An antibody Fv against an EfeO-type cupredoxin-like protein

A loop phenylalanine, just after a histidine and a proline, marks this site on an EfeO-type cupredoxin-like domain-containing protein from Hyphomicrobiales. Both chains of the starting Fv meet its ring. Every structure and binding effect here is a computed estimate, and none has been measured.

Target sequence: MCATRPNPVLTALAATLAVFLFDPSAPASAKEMRVTISNFTFEPQTTTIARGETVRFVNSDDMVHVVVATDGSFRSEALDTGDSFTAAFTKPGSFTYFCGLHPFMKGTIVVK

Starting Fv: VH: QVQLVQSGAELKKPGASVKLSCKASGYSEFFNVFSWVKQATGQGLEWIGEISTVFAITYYNEKFKGRATLTADKSTSTAYMELRSLRSEDSAVYFCARYDVIDDSTIWGTGTTVTVSS VL: DIQMTQSPSSLSASVGDRVTITCKASDHIGPYYAWYQQKPGQAPRLLISGAVDLQTGVPSRFSGSGTGKDYTLTISSLQPEDFATYYCQQHSPGSSTFGGGTKVEIK

Backbone model:
């Protein structure tokens, strides 16, 4: 007994190439500064940035750390080894921060 | 003004346990670290351990690990230290200290005297 | 485990003397150390935090210096109320060690 199946009608789908134009008016760059958590310190301990720039905190310790702003403006999740956290700063001033697990570990971001 | 009020003097026999308290007066919801420090008569300061109240994370001096237990009650702003299997060498004044991250300062309680004698 | 070797263990000095107390860590530590003053029957009093930061209400004759493993407390002109025992402390996250203390006595 032969079972017959209807032939599927497959139309070849023409590939449409979509060209996305990049907006040439995008900001020239958003500078990201790095703070490394190593040997129970923030390196560098003081980081100077311009308004609108960001700081990326990278945990290079084999201990967990949490980055917390003294003024309450940011708080990271727990950062295992290799994890990172990025904060943006839009107002000029001097902003202290610390490790939430080890509050004696402190650092400063100076925003111009 | 934050003040640390420590529990009263204790007289214990060898092999007993003691649980000391340290209450911070005033608001202390932010990231607090309570430390415990031993000072035997005529001796220096010896760090026992610390507890972070926000994360309930404890750290101990290896000398006391296994005998000391640090706890805290966030709702009453009270830190506790239990020391088990007491010996005569545990006779000392026990201080608590609280680190204030905002002021970058440490305040101390007046200490609790523990006497272990048979 | 970091050891703090404090020296001298005691000294005799007169009012007006310059006093220097040193602590040496057994391993490199960052700026997370402190100096304390303790008088008999009292709790320790924090003088200096973060290597060099003088605490509110502490006279300017007290100063701290040092980096890495070597730390110094200086009293530029000793006063009668400064006769006490002084301790250094390193505070690594998750660990802390005090120096053995320096008793400053009146000559």
């Amino acid at each position: 007994m032969c079972a017959t199946r209807p032939n599927p009608v497959l139309t070849a789908l023409a590939a449409t190439l979509a060209v996305f134009l990049f907006d040439p008016s995008a900001p020239a760059s958003a500078k990201e500064m790095r703070v490394t958590i190593s040997n129970f310190t923030f390196e560098p301990q003081t980081t100077t940035i311009a308004r609108g720039e960001t700081v990326r905190f990278v945990n290079s310790d084999d201990m967990v750390h949490v980055v917390v702003a003294t003024d309450g403006s940011f708080r990271s999740e727990a950062l295992d080894t290799g994890d990172s956290f990025t904060a943006a700063f839009t107002k000029p001033g001097s902003f202290t921060y610390f490790c939430g697990l080890h509050p004696f570990m402190k650092g400063t971001i100076v925003v111009k | 003004q934050v003040q640390l009020v420590q529990s009263g003097a204790e007289l214990k026999k060898p092999g007993a346990s003691v649980k000391l308290s340290c209450k911070a007066s005033g608001y202390s919801e932010f990231f607090n670290v309570f430390s415990w420090v031993k000072q035997a008569t005529g001796q220096g300061l010896e760090w026992i351990g610390e507890i972070s109240t926000v994360f309930a994370i404890t750290y101990y001096n290896e000398k006391f690990k296994g005998r000391a237990t640090l706890t805290a009650d966030k709702s009453t702003s009270t830190a506790y230290m239990e020391l088990r299997s007491l010996r005569s060498e545990d006779s000392a004044v026990y201080f608590c200290a609280r680190y204030d991250v905002i002021d970058d300062s440490t305040i101390w309680g007046t200490g609790t005297t523990v006497t272990v004698s048979s | 485990d970091i050891q703090m070797t404090q020296s001298p263990s005691s000294l005799s000095a007169s009012v007006g003397d310059r006093v220097t107390i040193t602590c040496k860590a057994s391993d490199h530590i960052g700026p997370y150390y402190a100096w304390y003053q303790q008088k008999p029957g009292q709790a320790p009093r924090l003088l200096i935090s973060g290597a060099v930061d003088l605490q509110t209400g502490v006279p300017s004759r007290f100063s701290g210096s040092g980096t890495g493993k070597d730390y110094t407390l200086t009293i530029s002109s000793l006063q009668p109320e400064d006769f006490a025992t002084y301790y250094c402390q390193q505070h690594s996250p998750g660990s802390s060690t005090f120096g053995g203390g320096t008793k400053v006595e009146i000559k």

Numbering runs sequentially along each chain. The phenylalanine is target F104, which meets heavy-chain V33 and Y99 and light-chain Y32 and H91. Nearby, heavy-chain F30, F31 and V101 rest on target F98, and heavy-chain D104 forms a salt bridge with target K106. Each candidate is compared with the reference, the best design so far.

Light-chain P93G is predicted to make the Fv bind better. The CDR-L3 proline lies against target F40, whereas glycine only grazes F40 and H102. Elsewhere, heavy-chain F55 reaches target R75 and heavy-chain Y59 hydrogen bonds to the target L101 backbone, while some aromatic packing is lost. A more flexible loop may let the Fv settle differently. This candidate becomes the reference.

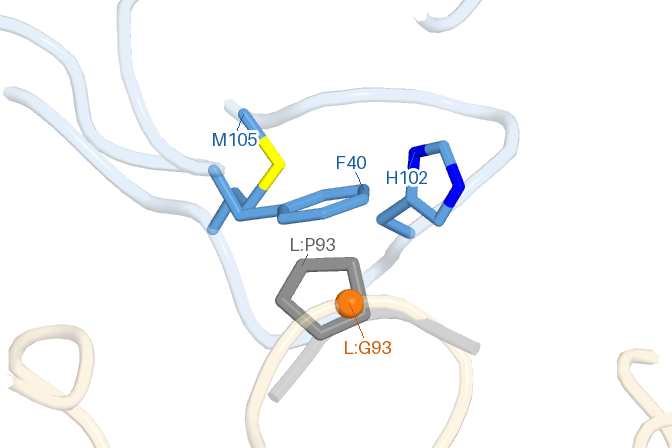
Light-chain P93G near target F40 and H102, with the old side chain gray, the new one orange and target residues blue. Each close-up shows one of several predicted models, with close polar atoms joined by dashes; a bond that most other predictions lack is treated as absent in the text.

Carrying heavy-chain V101S, the Fv is expected to attach far less firmly. The CDR-H3 valine packs on target F98, and its backbone hydrogen bonds to target K106. With serine, no reliable pose emerges. Serine has the same backbone groups, so the likelier loss is nonpolar cover for the F98 ring. Valine stays.

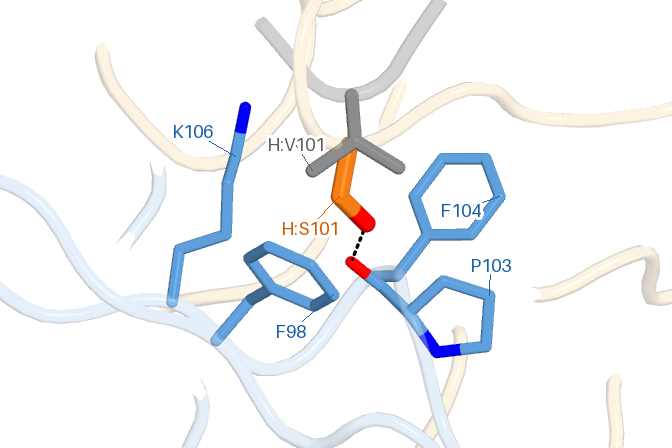
Heavy-chain V101S beside target F98, P103, F104 and K106.

The computed summary for light-chain Y32N is a neutral change. The CDR-L1 tyrosine rests on target F104, while asparagine instead hydrogen bonds to target T41 and the F40 backbone, and light-chain P31 gains contact with T41. The polar bonds seem to offset the lost ring packing. The reference keeps tyrosine.

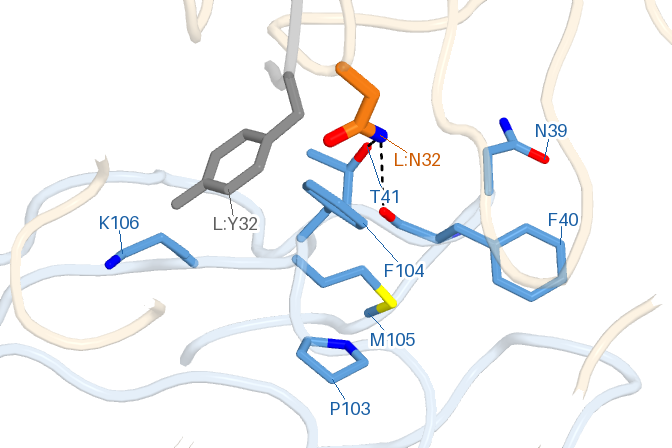
Light-chain Y32N with target F40, T41 and F104.

Heavy-chain Y99L with I102T presumably makes the Fv far inferior to the reference in predicted binding. In CDR-H3, Y99 lies on target F104 and I102 on target T70. The candidate gives up an aromatic ring and some nonpolar bulk together, and the model cannot place it with confidence. Either loss could be responsible, and neither change is kept.

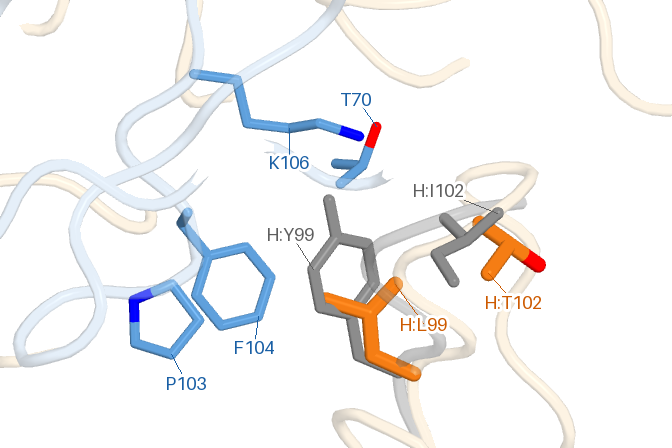
Heavy-chain Y99L and I102T, overlaid on the earlier pose near target T70 and F104.

Modelled binding after heavy-chain I57L and D104P is sharply reduced. In the reference, I57 of CDR-H2 touches target L101 and D104 pairs with target K106; the candidate has no dependable pose. Leucine is a mild substitution, whereas proline removes a charge and constrains CDR-H3. That makes proline the likelier cause, though the pair cannot prove it. Both are dropped.

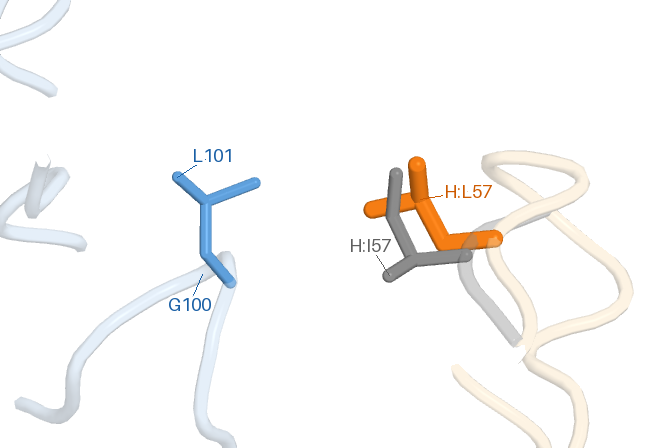
Heavy-chain I57L, overlaid on the earlier pose beside target G100 and L101.

Heavy-chain F31L with Y99R makes the Fv bind much worse in the prediction. F31 of CDR-H1 covers target V68 and F98, and Y99 meets target F104. Both rings go, and arginine would bring a charge to a nonpolar patch, which may be why no convincing complex forms. The reference stands.

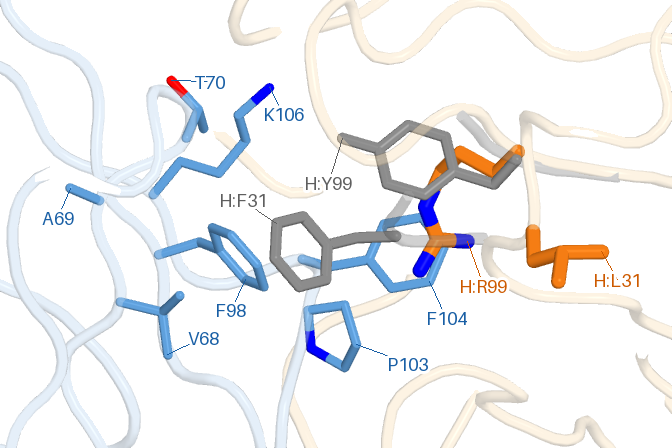
Heavy-chain F31L and Y99R, overlaid on the earlier pose near target V68, F98 and F104.

With heavy-chain V33L and light-chain S92Y, the Fv is expected to hold on more firmly. Leucine in CDR-H1 keeps the valine's contacts with target P103 and F104. In CDR-L3, serine has no lasting contact, but tyrosine packs on target N39 and F40 and hydrogen bonds to the N39 backbone. Heavy-chain F30 and F31 also gain packing, while heavy-chain F55 leaves target L101. The tyrosine's reach is a plausible explanation, although leucine may contribute. Both enter the reference.

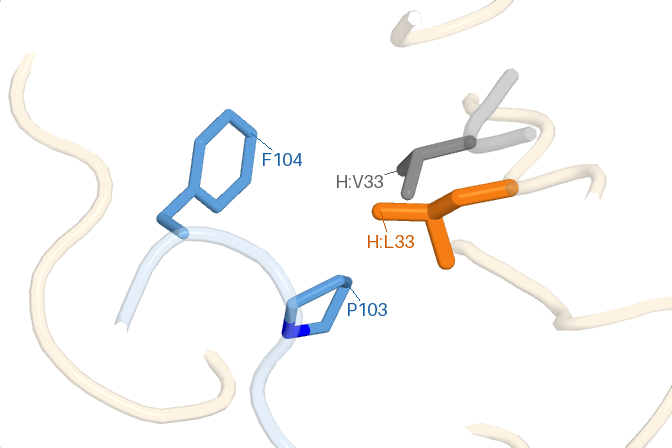
Heavy-chain V33L against target P103 and F104.

For heavy-chain Y99R with light-chain Y32F, the prediction is a large setback. Heavy-chain Y99 sits on target P103 and F104. Light-chain Y32 now hydrogen bonds to target T41 and the F40 backbone, besides touching F104 and M105. Phenylalanine lacks the hydroxyl for such bonds, and arginine again seems ill suited to its nonpolar neighbours. The pose becomes uncertain, and both tyrosines stay.

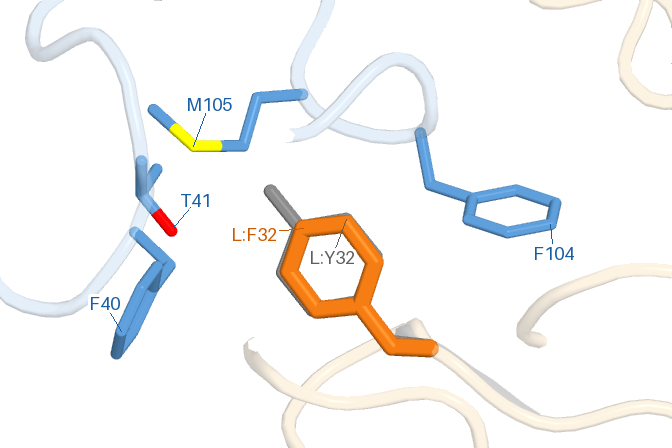
Light-chain Y32F, overlaid on the earlier pose among target F40, T41, F104 and M105.

Heavy-chain V54E with V101L presumably gives an Fv whose modelled binding is superior to the reference. V54 in CDR-H2 has no regular partner, while glutamate forms a salt bridge with target R75. Leucine keeps the valine's contact with target F98 and its backbone bond to K106, and extends along target G100 to P103. The pose shifts, bringing heavy-chain F31 onto target V68 and R75 and heavy-chain F55 onto target V66, while heavy-chain F30 loses its contacts. Charge pairing and fuller packing may both help, and the two changes carry forward.

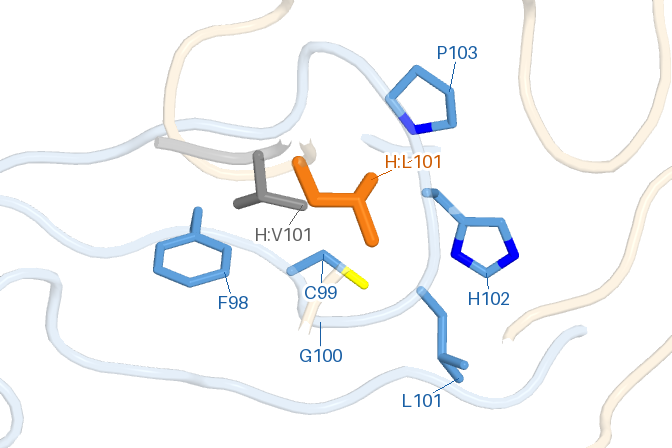
Heavy-chain V101L beside target F98 and G100 to P103, with the old binder laid onto the new pose.

Predicted binding after heavy-chain I102M and light-chain G93W is reduced. Methionine keeps the isoleucine's contact with target F98 and adds T70 and a backbone bond to K106. Tryptophan packs on target F40, where glycine only brushes F40, H102 and P103. These added contacts do not explain the decline, though CDR-L3 may prefer glycine's flexibility. Neither change is adopted.

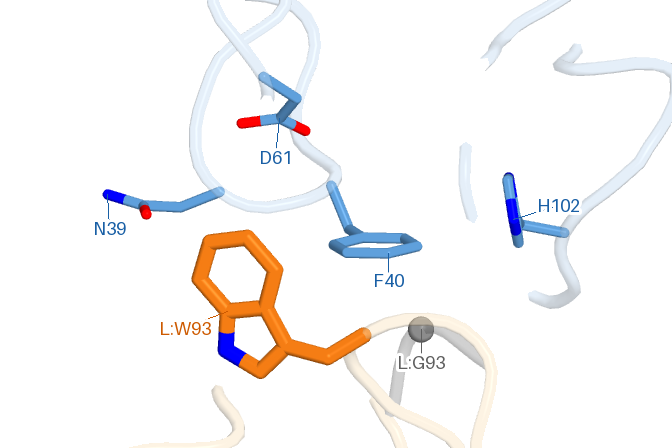
Light-chain G93W near target N39, F40 and H102.

Heavy-chain F31Y with T53L leaves the Fv binding about the same in the model. Tyrosine retains the ring contacts with target V68, F98 and G100, and trades packing on R75 for a hydrogen bond. Position 53 in CDR-H2 makes no consistent contact with either side chain. The hydroxyl appears tolerated, and the reference is unchanged.

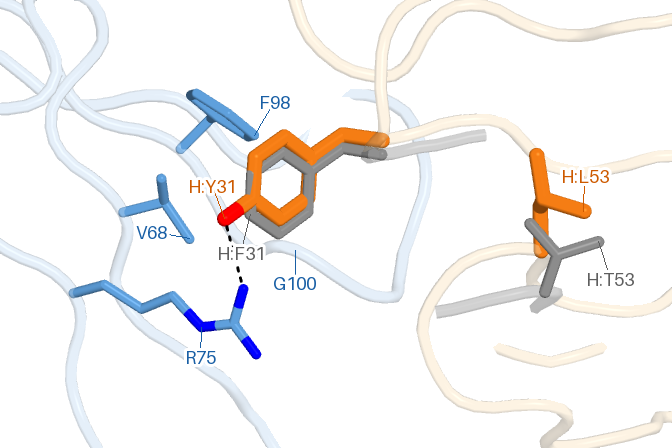
Heavy-chain F31Y and T53L with target V68, R75, F98 and G100.

Carrying heavy-chain D104P and light-chain G94I, the Fv is predicted to attach much less firmly. Proline touches target K106 but loses the aspartate's salt bridge and its contact with target F104. The backbone bond from heavy-chain L101 to K106 also disappears. Isoleucine in CDR-L3 packs on target F40 and M63, which glycine only skims, while light-chain Y32 loses its packing on F40. Disruption around K106 is a plausible cause, though isoleucine may share the blame. Both are discarded.

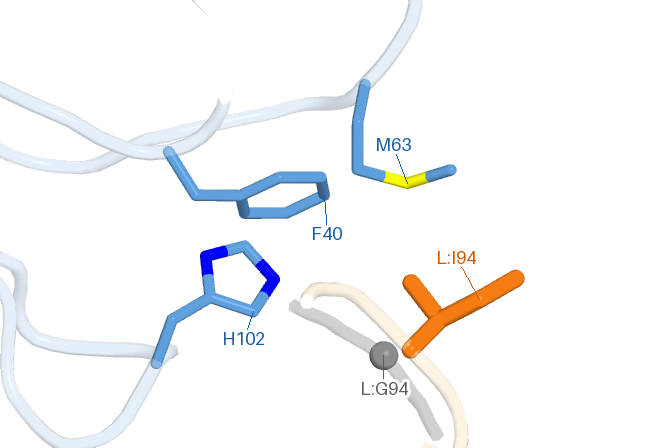
Light-chain G94I beside target F40, M63 and H102.

The computed verdict on light-chain H91E is a large setback. The CDR-L3 histidine rests on target P103, and with glutamate the model finds no trustworthy pose. This lone change suggests that a carboxylate is a poor substitute for a ring beside the nonpolar P103 and F104. Histidine stays.

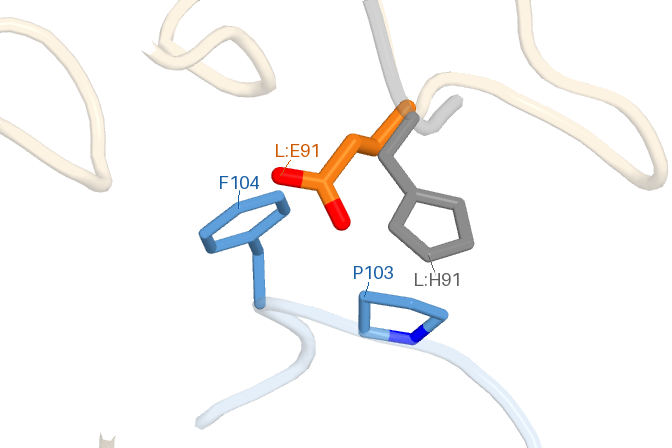
Light-chain H91E, overlaid on the earlier pose next to target P103 and F104.

Heavy-chain L33A with D104N presumably leaves the Fv far below the reference in predicted binding. Alanine shortens the side chain that meets target P103, and asparagine removes the charge that pairs with target K106. No well-defined complex results, and the two effects cannot be separated. The reference keeps both residues.

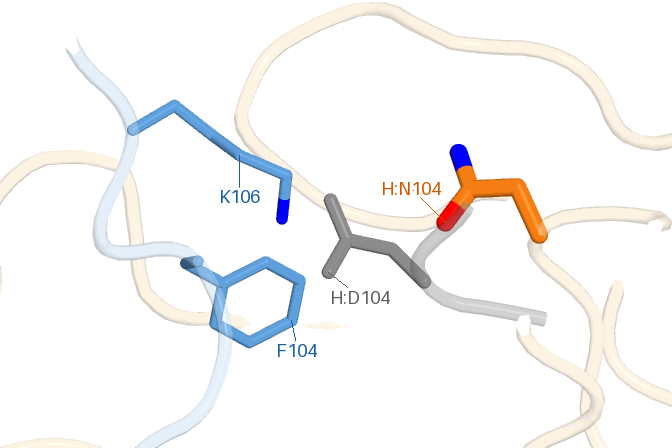
Heavy-chain D104N, overlaid on the earlier pose near target F104 and K106.

Computed binding after heavy-chain Y99F and light-chain S49K is improved, tentatively. Phenylalanine keeps the tyrosine's packing on target P103 and F104, so the hydroxyl seems dispensable. The framework serine just grazes target F104, and lysine makes no stable contact. Heavy-chain Y59 gains packing on target H102, but the contacts do not clearly explain the improvement. Both changes are kept.

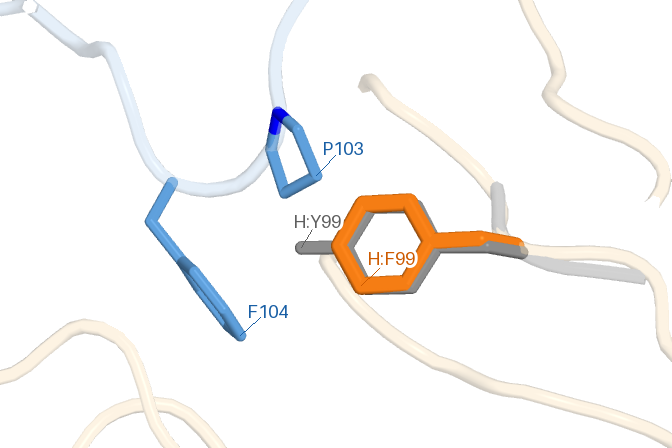
Heavy-chain Y99F against target P103 and F104.

This last candidate is the best overall, with a confidently modelled interface and predicted binding far better than the start. It carries heavy-chain V33L, V54E, Y99F and V101L, and light-chain S49K, S92Y and P93G.

Final Fv: VH: QVQLVQSGAELKKPGASVKLSCKASGYSEFFNLFSWVKQATGQGLEWIGEISTEFAITYYNEKFKGRATLTADKSTSTAYMELRSLRSEDSAVYFCARFDLIDDSTIWGTGTTVTVSS VL: DIQMTQSPSSLSASVGDRVTITCKASDHIGPYYAWYQQKPGQAPRLLIKGAVDLQTGVPSRFSGSGTGKDYTLTISSLQPEDFATYYCQQHYGGSSTFGGGTKVEIK

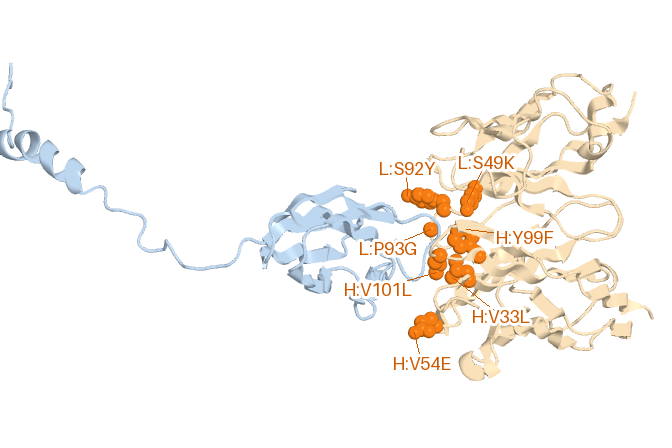
The final complex, with the target pale blue, the binder pale orange and side chains that differ from the start as orange spheres.

The predictions favor nonpolar cover for target F98 and the loop from G100 to F104. That means aromatic rings at heavy-chain 31 and 99, leucine at heavy-chain 33 and 101, and histidine at light-chain 91. Heavy-chain F55, I57, Y59 and I102 complete the packing. Around this core, they favor heavy-chain E54 opposite target R75, heavy-chain D104 opposite target K106, and hydrogen-bonding side chains at light-chain 32 and 92 toward target N39 to T41, with glycine at light-chain 93.

The clearest things to avoid are serine at heavy-chain 101 and glutamate at light-chain 91, each tested alone. Evidence from paired changes also argues against losing the ring at heavy-chain 99, removing the charge at heavy-chain 104, or placing bulky residues at light-chain 93 and 94.